Side-chain recognition between an antibody Fv and a SnoaL-like protein

The target is a bacterial SnoaL-like domain-containing protein.

Target sequence: MTLSRATMDRIMDEHFAFEMRDDVEGVLATLAEDVEHDIVGAPTGATEGREAARGFYEALFSDLADGRVTTIRRLYGDDFLIDESQWSGRAPGRPFGIAGGNRPLSFRLLHVVQFRPNGAIARENVWIDLAAIQQQLALG

Starting Fv, numbered sequentially along each chain: VH: QVQLVQSGAEVKKPGASVKVSCKAFGYNFLYFDIHWVRQAPGQGLEWVGWIDPQFLLTRYAQKFQGRVTMTRDTSISTAYMELSRLRSDDTAVYYCARLVSRTTDKLDSWGQGTMVTVSS VL: DIQMTQSPSSVSASVGDRVTIACQASQYIDNAVNWYQQRPGKAPQLLIYAASKLHSGVPSRFSGSGSGTDFTLTINSLQPEDFATYYCQQYYDEPLTFGGGTKLEIK

The predicted pose of the binder on its target:
């Protein structure tokens, strides 16, 4: 069974919508129980399972606020998508270990997302423009 | 369910050091700061500092700078606070607490406290 | 450092009474105040955050209000378990500082 492009878009858009509402349980519901959650460069490395992802999202939503993700483009395979996007919002916490001072923040990011046949996200791999984050928050 | 379990009471002489442990249960230890707060007998609460276990960042209240060290061991989900060159006015219950708020500094879960007594 | 001045330092009250505890900051701190309850021999427990928001599992008889420099904790219809010491805490700036506490005693 191959997911349609439209189905992948719907699931990904729902996942982002939960993130923008800081809805941890909603985000987790889009993930497979044994999801591989891979934020590239994170000190934890890739993690497995919804409970590791829960901790990540709870911390993320404490560090970043008023987020909006704007998709630049998507590329599709049979069971995956790549979403190139821009995040913008504010940094009240310490995103990626860097004191945010509740300042405005904007950076580019890339998601590589692999789906199970039932539509659950099996792997979420994220690449961020950490240099842009460091430059913006260093001026504070 | 979130729980923080601290090491047992310590009796120390002036000039010694003490290391208090705080083991976390029920959440991912790396993603939340651990704060340390102390309370001298019959007194109010005093903030000592915090550690970010993911990035090994620390912040200490100025009065403890140079005498306190906060560390952690991720393999056993445990934070530590070491206070050196102890003096009698360091006698207090030392609490660890988890910071959970993304927009407030709320300490939602506290350890049971560790009594440290400094006496000659 | 931001000083937090609590009043009164103690209060005697009966079960069923309404009690108000005040906390004043030495400078403007917006709504950056949390309130904690500490029963004898126990760790503090969070009651109120962001001046007025009730922490999960806390009975609705507790409420908080205020902004700027003047904050209050109100306990409606006191219960036997409410006899404890209460602390405000500011988080506007480091170091985090606590009020001196208000001991609530049974009359």

Every structure and binding outcome described here comes from computational prediction, and none has been measured.

The first candidate changes N to A at heavy-chain position 28, in CDR-H1. The starting Fv cannot be placed reliably on the target, so the asparagine has no assignable contacts. Compared with the start, the mutation is predicted to enhance affinity greatly. The Fv now settles into a defined pose, with A28 just grazing the target's helical residues A52 and G55. So slight a contact suggests that the gain comes from removing an awkward polar group or from a change in loop shape. This candidate becomes the parent, the best design so far, on which mutations are made.

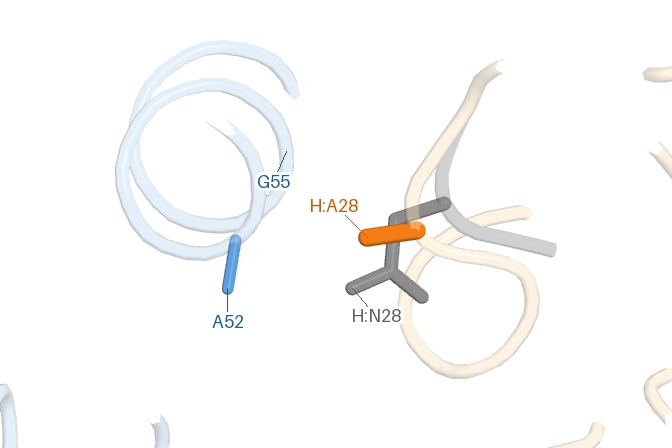
N to A at heavy-chain 28 beside target A52 and G55, with the old side chain gray, the new one orange and the target's residues blue. The close-ups each come from a single predicted structure, whose polar contacts are dashed; a bond that most other predictions lack is treated as absent in the text.

The next mutation is F to R at heavy-chain position 55, in CDR-H2, where the phenylalanine rests against target loop residues P43, F96 and G97. In silico, affinity declines steeply relative to the parent. No dependable pose emerges. Proline, phenylalanine and glycine form a nonpolar patch, which probably suits an aromatic ring and offers little compensation for burying a charge. F55 stays.

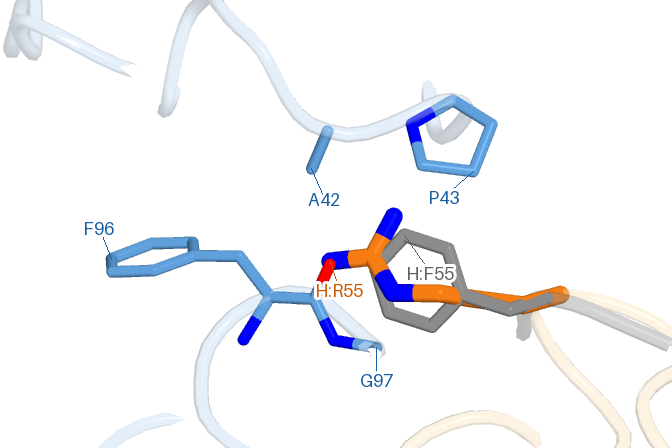
F to R at heavy-chain 55, laid onto the parent's pose, with target A42, P43, F96 and G97.

Two heavy-chain mutations come together: D to N at position 52, in CDR-H2, and R to W at position 102, in CDR-H3. D52 forms a salt bridge with target R94. R102 forms one with target D63 and also lies against R94, despite their like charges. The predicted call is a large loss of binding. The Fv is no longer placed with confidence. Neither replacement can form a salt bridge, a likely cause, although this candidate cannot separate their effects. Neither is kept.

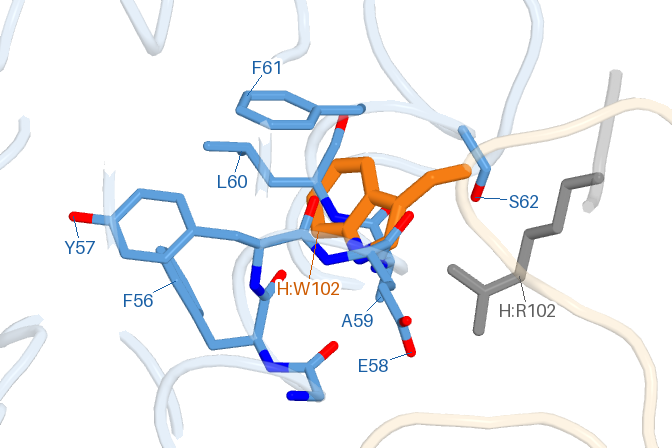
R to W at heavy-chain 102, laid onto the parent's pose, with target residues G55 through S62.

Another candidate changes W to Y at heavy-chain position 50, in CDR-H2, where the indole lies against target R94. The mutation is predicted to leave affinity about where it is. Tyrosine keeps the packing and adds a hydrogen bond to R94. Either ring seems able to support the arginine, and the new bond may only offset the smaller surface. The parent retains W50.

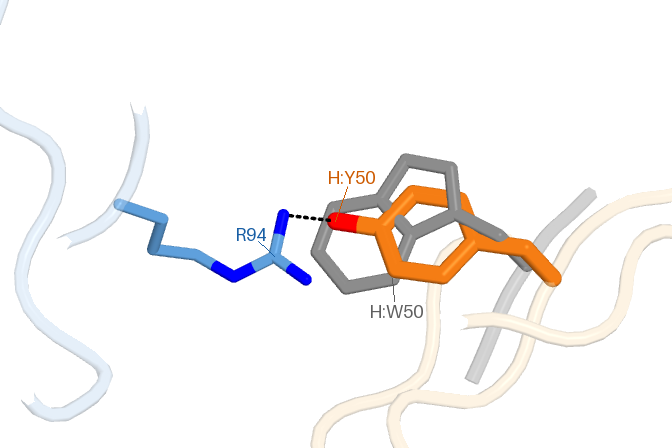
W to Y at heavy-chain 50, with target R94.

The mutation D to Y at heavy-chain position 52 replaces the aspartate that pairs with target R94. Computed affinity falls below the parent's. The tyrosine touches target G97, but the salt bridge is gone, and heavy-chain F32 loses its contact with target G55. Added packing appears to be a poor substitute for a complementary charge here, and D52 stays.

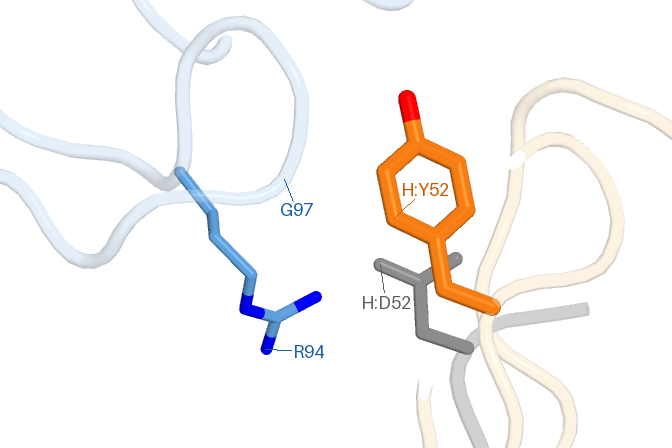
D to Y at heavy-chain 52, with target R94 and G97.

Next comes F to I at heavy-chain position 55, exchanging the ring that meets target P43, F96 and G97. The prediction is much weaker binding. The candidate has no well-defined placement on the target. Isoleucine is nonpolar but shorter and branched, which suggests that the patch needs a broad, flat face as well as hydrophobicity. The parent is unchanged.

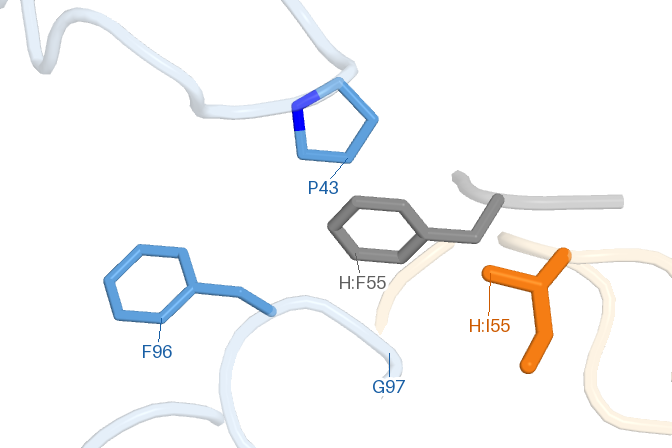
F to I at heavy-chain 55, with target P43, F96 and G97.

The mutation R to Q at heavy-chain position 102 replaces the arginine that bridges to target D63 and leans on target R94. It is predicted to reduce affinity sharply against the parent. No reliable complex is obtained. Glutamine can form hydrogen bonds but lacks arginine's charge and reach, so the pairing with D63 probably outweighs any repulsion from R94. R102 is retained.

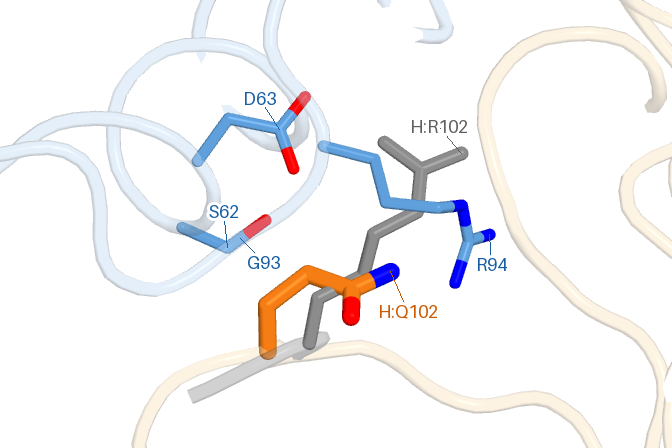
R to Q at heavy-chain 102, with target S62, D63, G93 and R94.

The following candidate carries F to W at heavy-chain position 55, where the phenylalanine contacts target P43, F96 and G97. In silico, its affinity improves over the parent's. Tryptophan keeps those contacts and extends to target G41 and A42. The indole presumably preserves the flat aromatic face while covering more of the loop surface. This candidate becomes the parent.

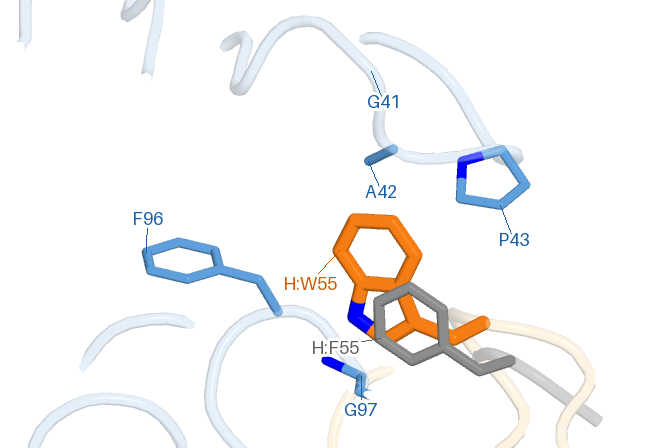
F to W at heavy-chain 55, with target G41, A42, P43, F96 and G97.

A further candidate combines Y to R at heavy-chain position 31, in CDR-H1, with L to I at heavy-chain position 57, in CDR-H2. Y31 lies along the target helix at A52, G55 and F56, while L57 touches target G97. The computed verdict is a large drop in binding. The pose becomes too uncertain to read. A charge may be unwelcome on that nonpolar helix face, or isoleucine's branching may fit poorly against G97, and the two effects cannot be told apart. Both mutations are dropped.

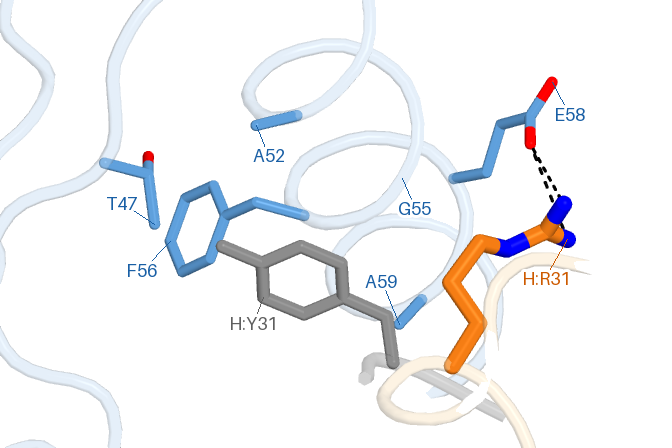
Y to R at heavy-chain 31, with target T47, A52, G55, F56, E58 and A59.

In CDR-H1, L to I at heavy-chain position 30 alters a side chain that rests on target T44. The mutation is expected to enhance affinity relative to the parent. Isoleucine touches the same threonine, so the contacts do not explain the gain, although branching nearer the backbone may improve the local fit. I30 is carried forward.

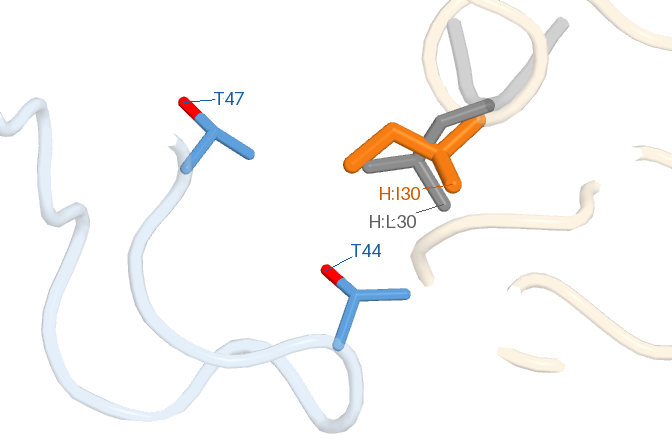
L to I at heavy-chain 30, with target T44 and T47.

The next candidate changes W to L at heavy-chain position 55, where the indole spans target G41, A42, P43, F96 and G97. In silico, affinity falls far below the parent's. The Fv finds no settled position. Leucine, like isoleucine, probably offers too little flat surface to cover this patch. W55 stays.

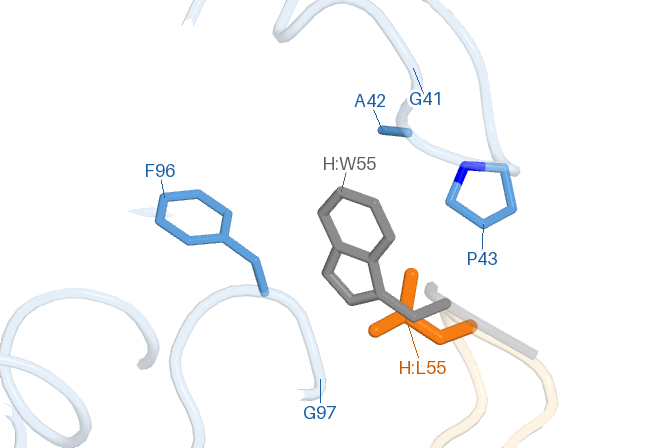
W to L at heavy-chain 55, with target G41, A42, P43, F96 and G97.

In CDR-H3, V to K at heavy-chain position 100 accompanies D to G at heavy-chain position 105. V100 only brushes target S62, and D105 has no persistent contact with the target. The predicted call is stronger binding than the parent's. K100 forms a salt bridge with target E58, and heavy-chain F32 now also lies against that glutamate, while G105 makes no lasting contact. The new charge pair is a plausible cause, but glycine could contribute by removing a negative charge or freeing the loop, so neither mutation can be credited alone. Both pass into the new parent.

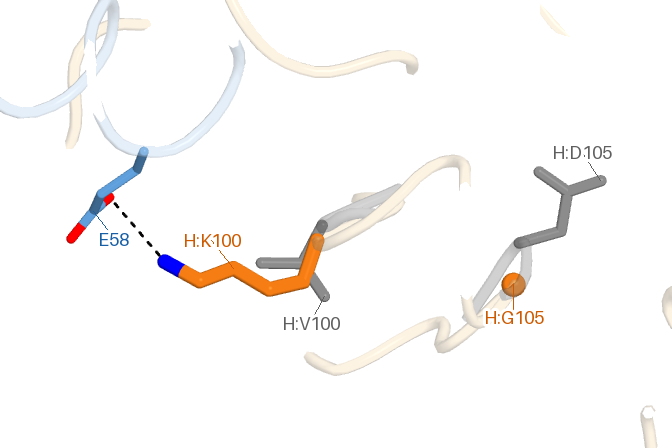
V to K at heavy-chain 100 and D to G at heavy-chain 105, with target E58.

The mutation I to P at heavy-chain position 30 replaces the isoleucine lying on target T44. It is predicted to reduce affinity compared with the parent. Proline still meets T44, so the contacts leave the loss unexplained, but its ring may constrain the CDR-H1 backbone unfavorably. I30 is retained.

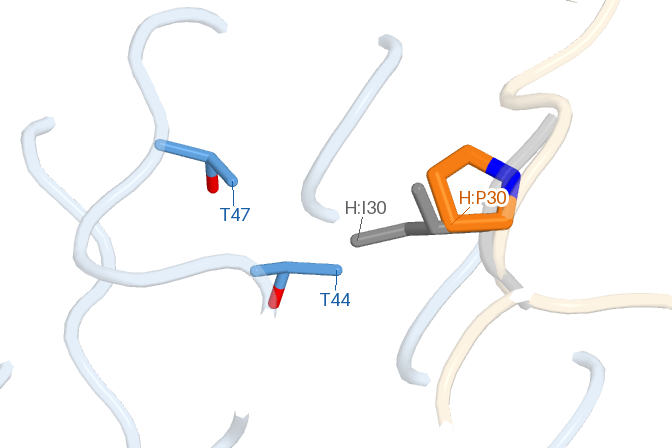
I to P at heavy-chain 30, with target T44 and T47.

W to L at heavy-chain position 55 is then made in the current parent, whose tryptophan covers target A42, P43, F96 and G97. Modelled affinity declines steeply. Once more there is no trustworthy pose, which suggests that the CDR-H3 mutations cannot make up for the missing aromatic face. The parent keeps W55.

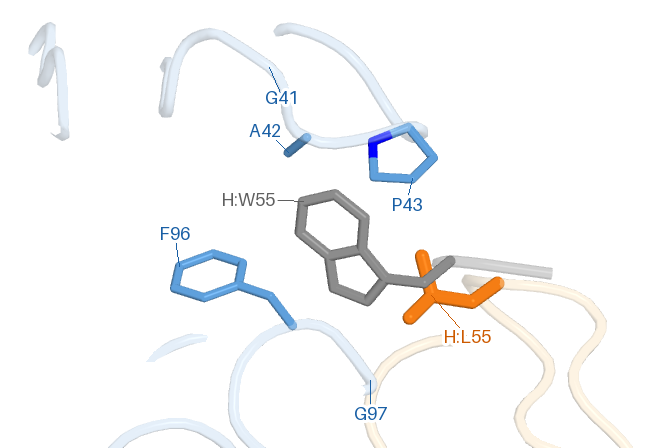
W to L at heavy-chain 55, with target G41, A42, P43, F96 and G97.

In CDR-H2, Q to W at heavy-chain position 54 replaces a glutamine that only skims target A42, P43 and T44. The prediction is essentially unchanged binding. Tryptophan lies against target I39, A42, T44 and F56 and forms a hydrogen bond with T44. The added contacts do not account for the neutral result; the cost of accommodating the bulky ring may cancel them. Q54 stays.

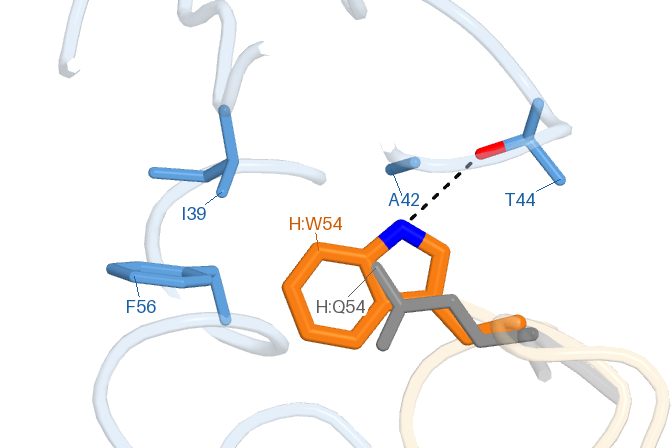
Q to W at heavy-chain 54, with target I39, A42, T44 and F56.

The best design overall differs from the start by heavy-chain A28, I30, W55, K100 and G105. It has a confidently modelled interface and is predicted to bind far better than the starting Fv.

Final Fv: VH: QVQLVQSGAEVKKPGASVKVSCKAFGYAFIYFDIHWVRQAPGQGLEWVGWIDPQWLLTRYAQKFQGRVTMTRDTSISTAYMELSRLRSDDTAVYYCARLKSRTTGKLDSWGQGTMVTVSS VL: DIQMTQSPSSVSASVGDRVTIACQASQYIDNAVNWYQQRPGKAPQLLIYAASKLHSGVPSRFSGSGSGTDFTLTINSLQPEDFATYYCQQYYDEPLTFGGGTKLEIK

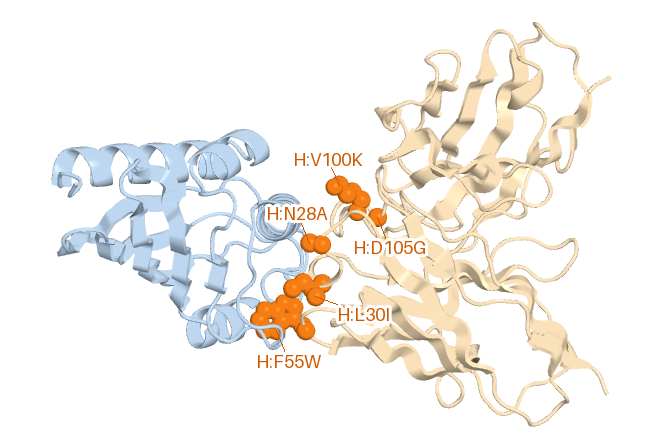
The final complex, with the target pale blue, the Fv pale orange and the side chains that differ from the start as orange spheres.

The predictions favor a heavy-chain interface that joins aromatic packing to complementary charges. Position 55 needs a broad ring on the target's P43, F96 and G97 patch, with tryptophan ahead of phenylalanine. Heavy-chain Y31 and F32 cover the target helix around G55, and heavy-chain L57 rests on target G97. Isoleucine is preferred at position 30, against target T44, and alanine over asparagine at position 28.

Target R94 is met by heavy-chain aspartates at 33 and 52 and by either tryptophan or tyrosine at 50. The target's acidic D63 and E58 pair with heavy-chain R102 and K100, the latter assessed only alongside G105, while heavy-chain T103 hydrogen-bonds to the backbone of target S62. The predictions argue against arginine or branched aliphatic residues at 55, proline at 30, removing the charge at 52 or 102, and combining R31 with I57. Extra contact alone, as with tryptophan at 54, brings no predicted gain.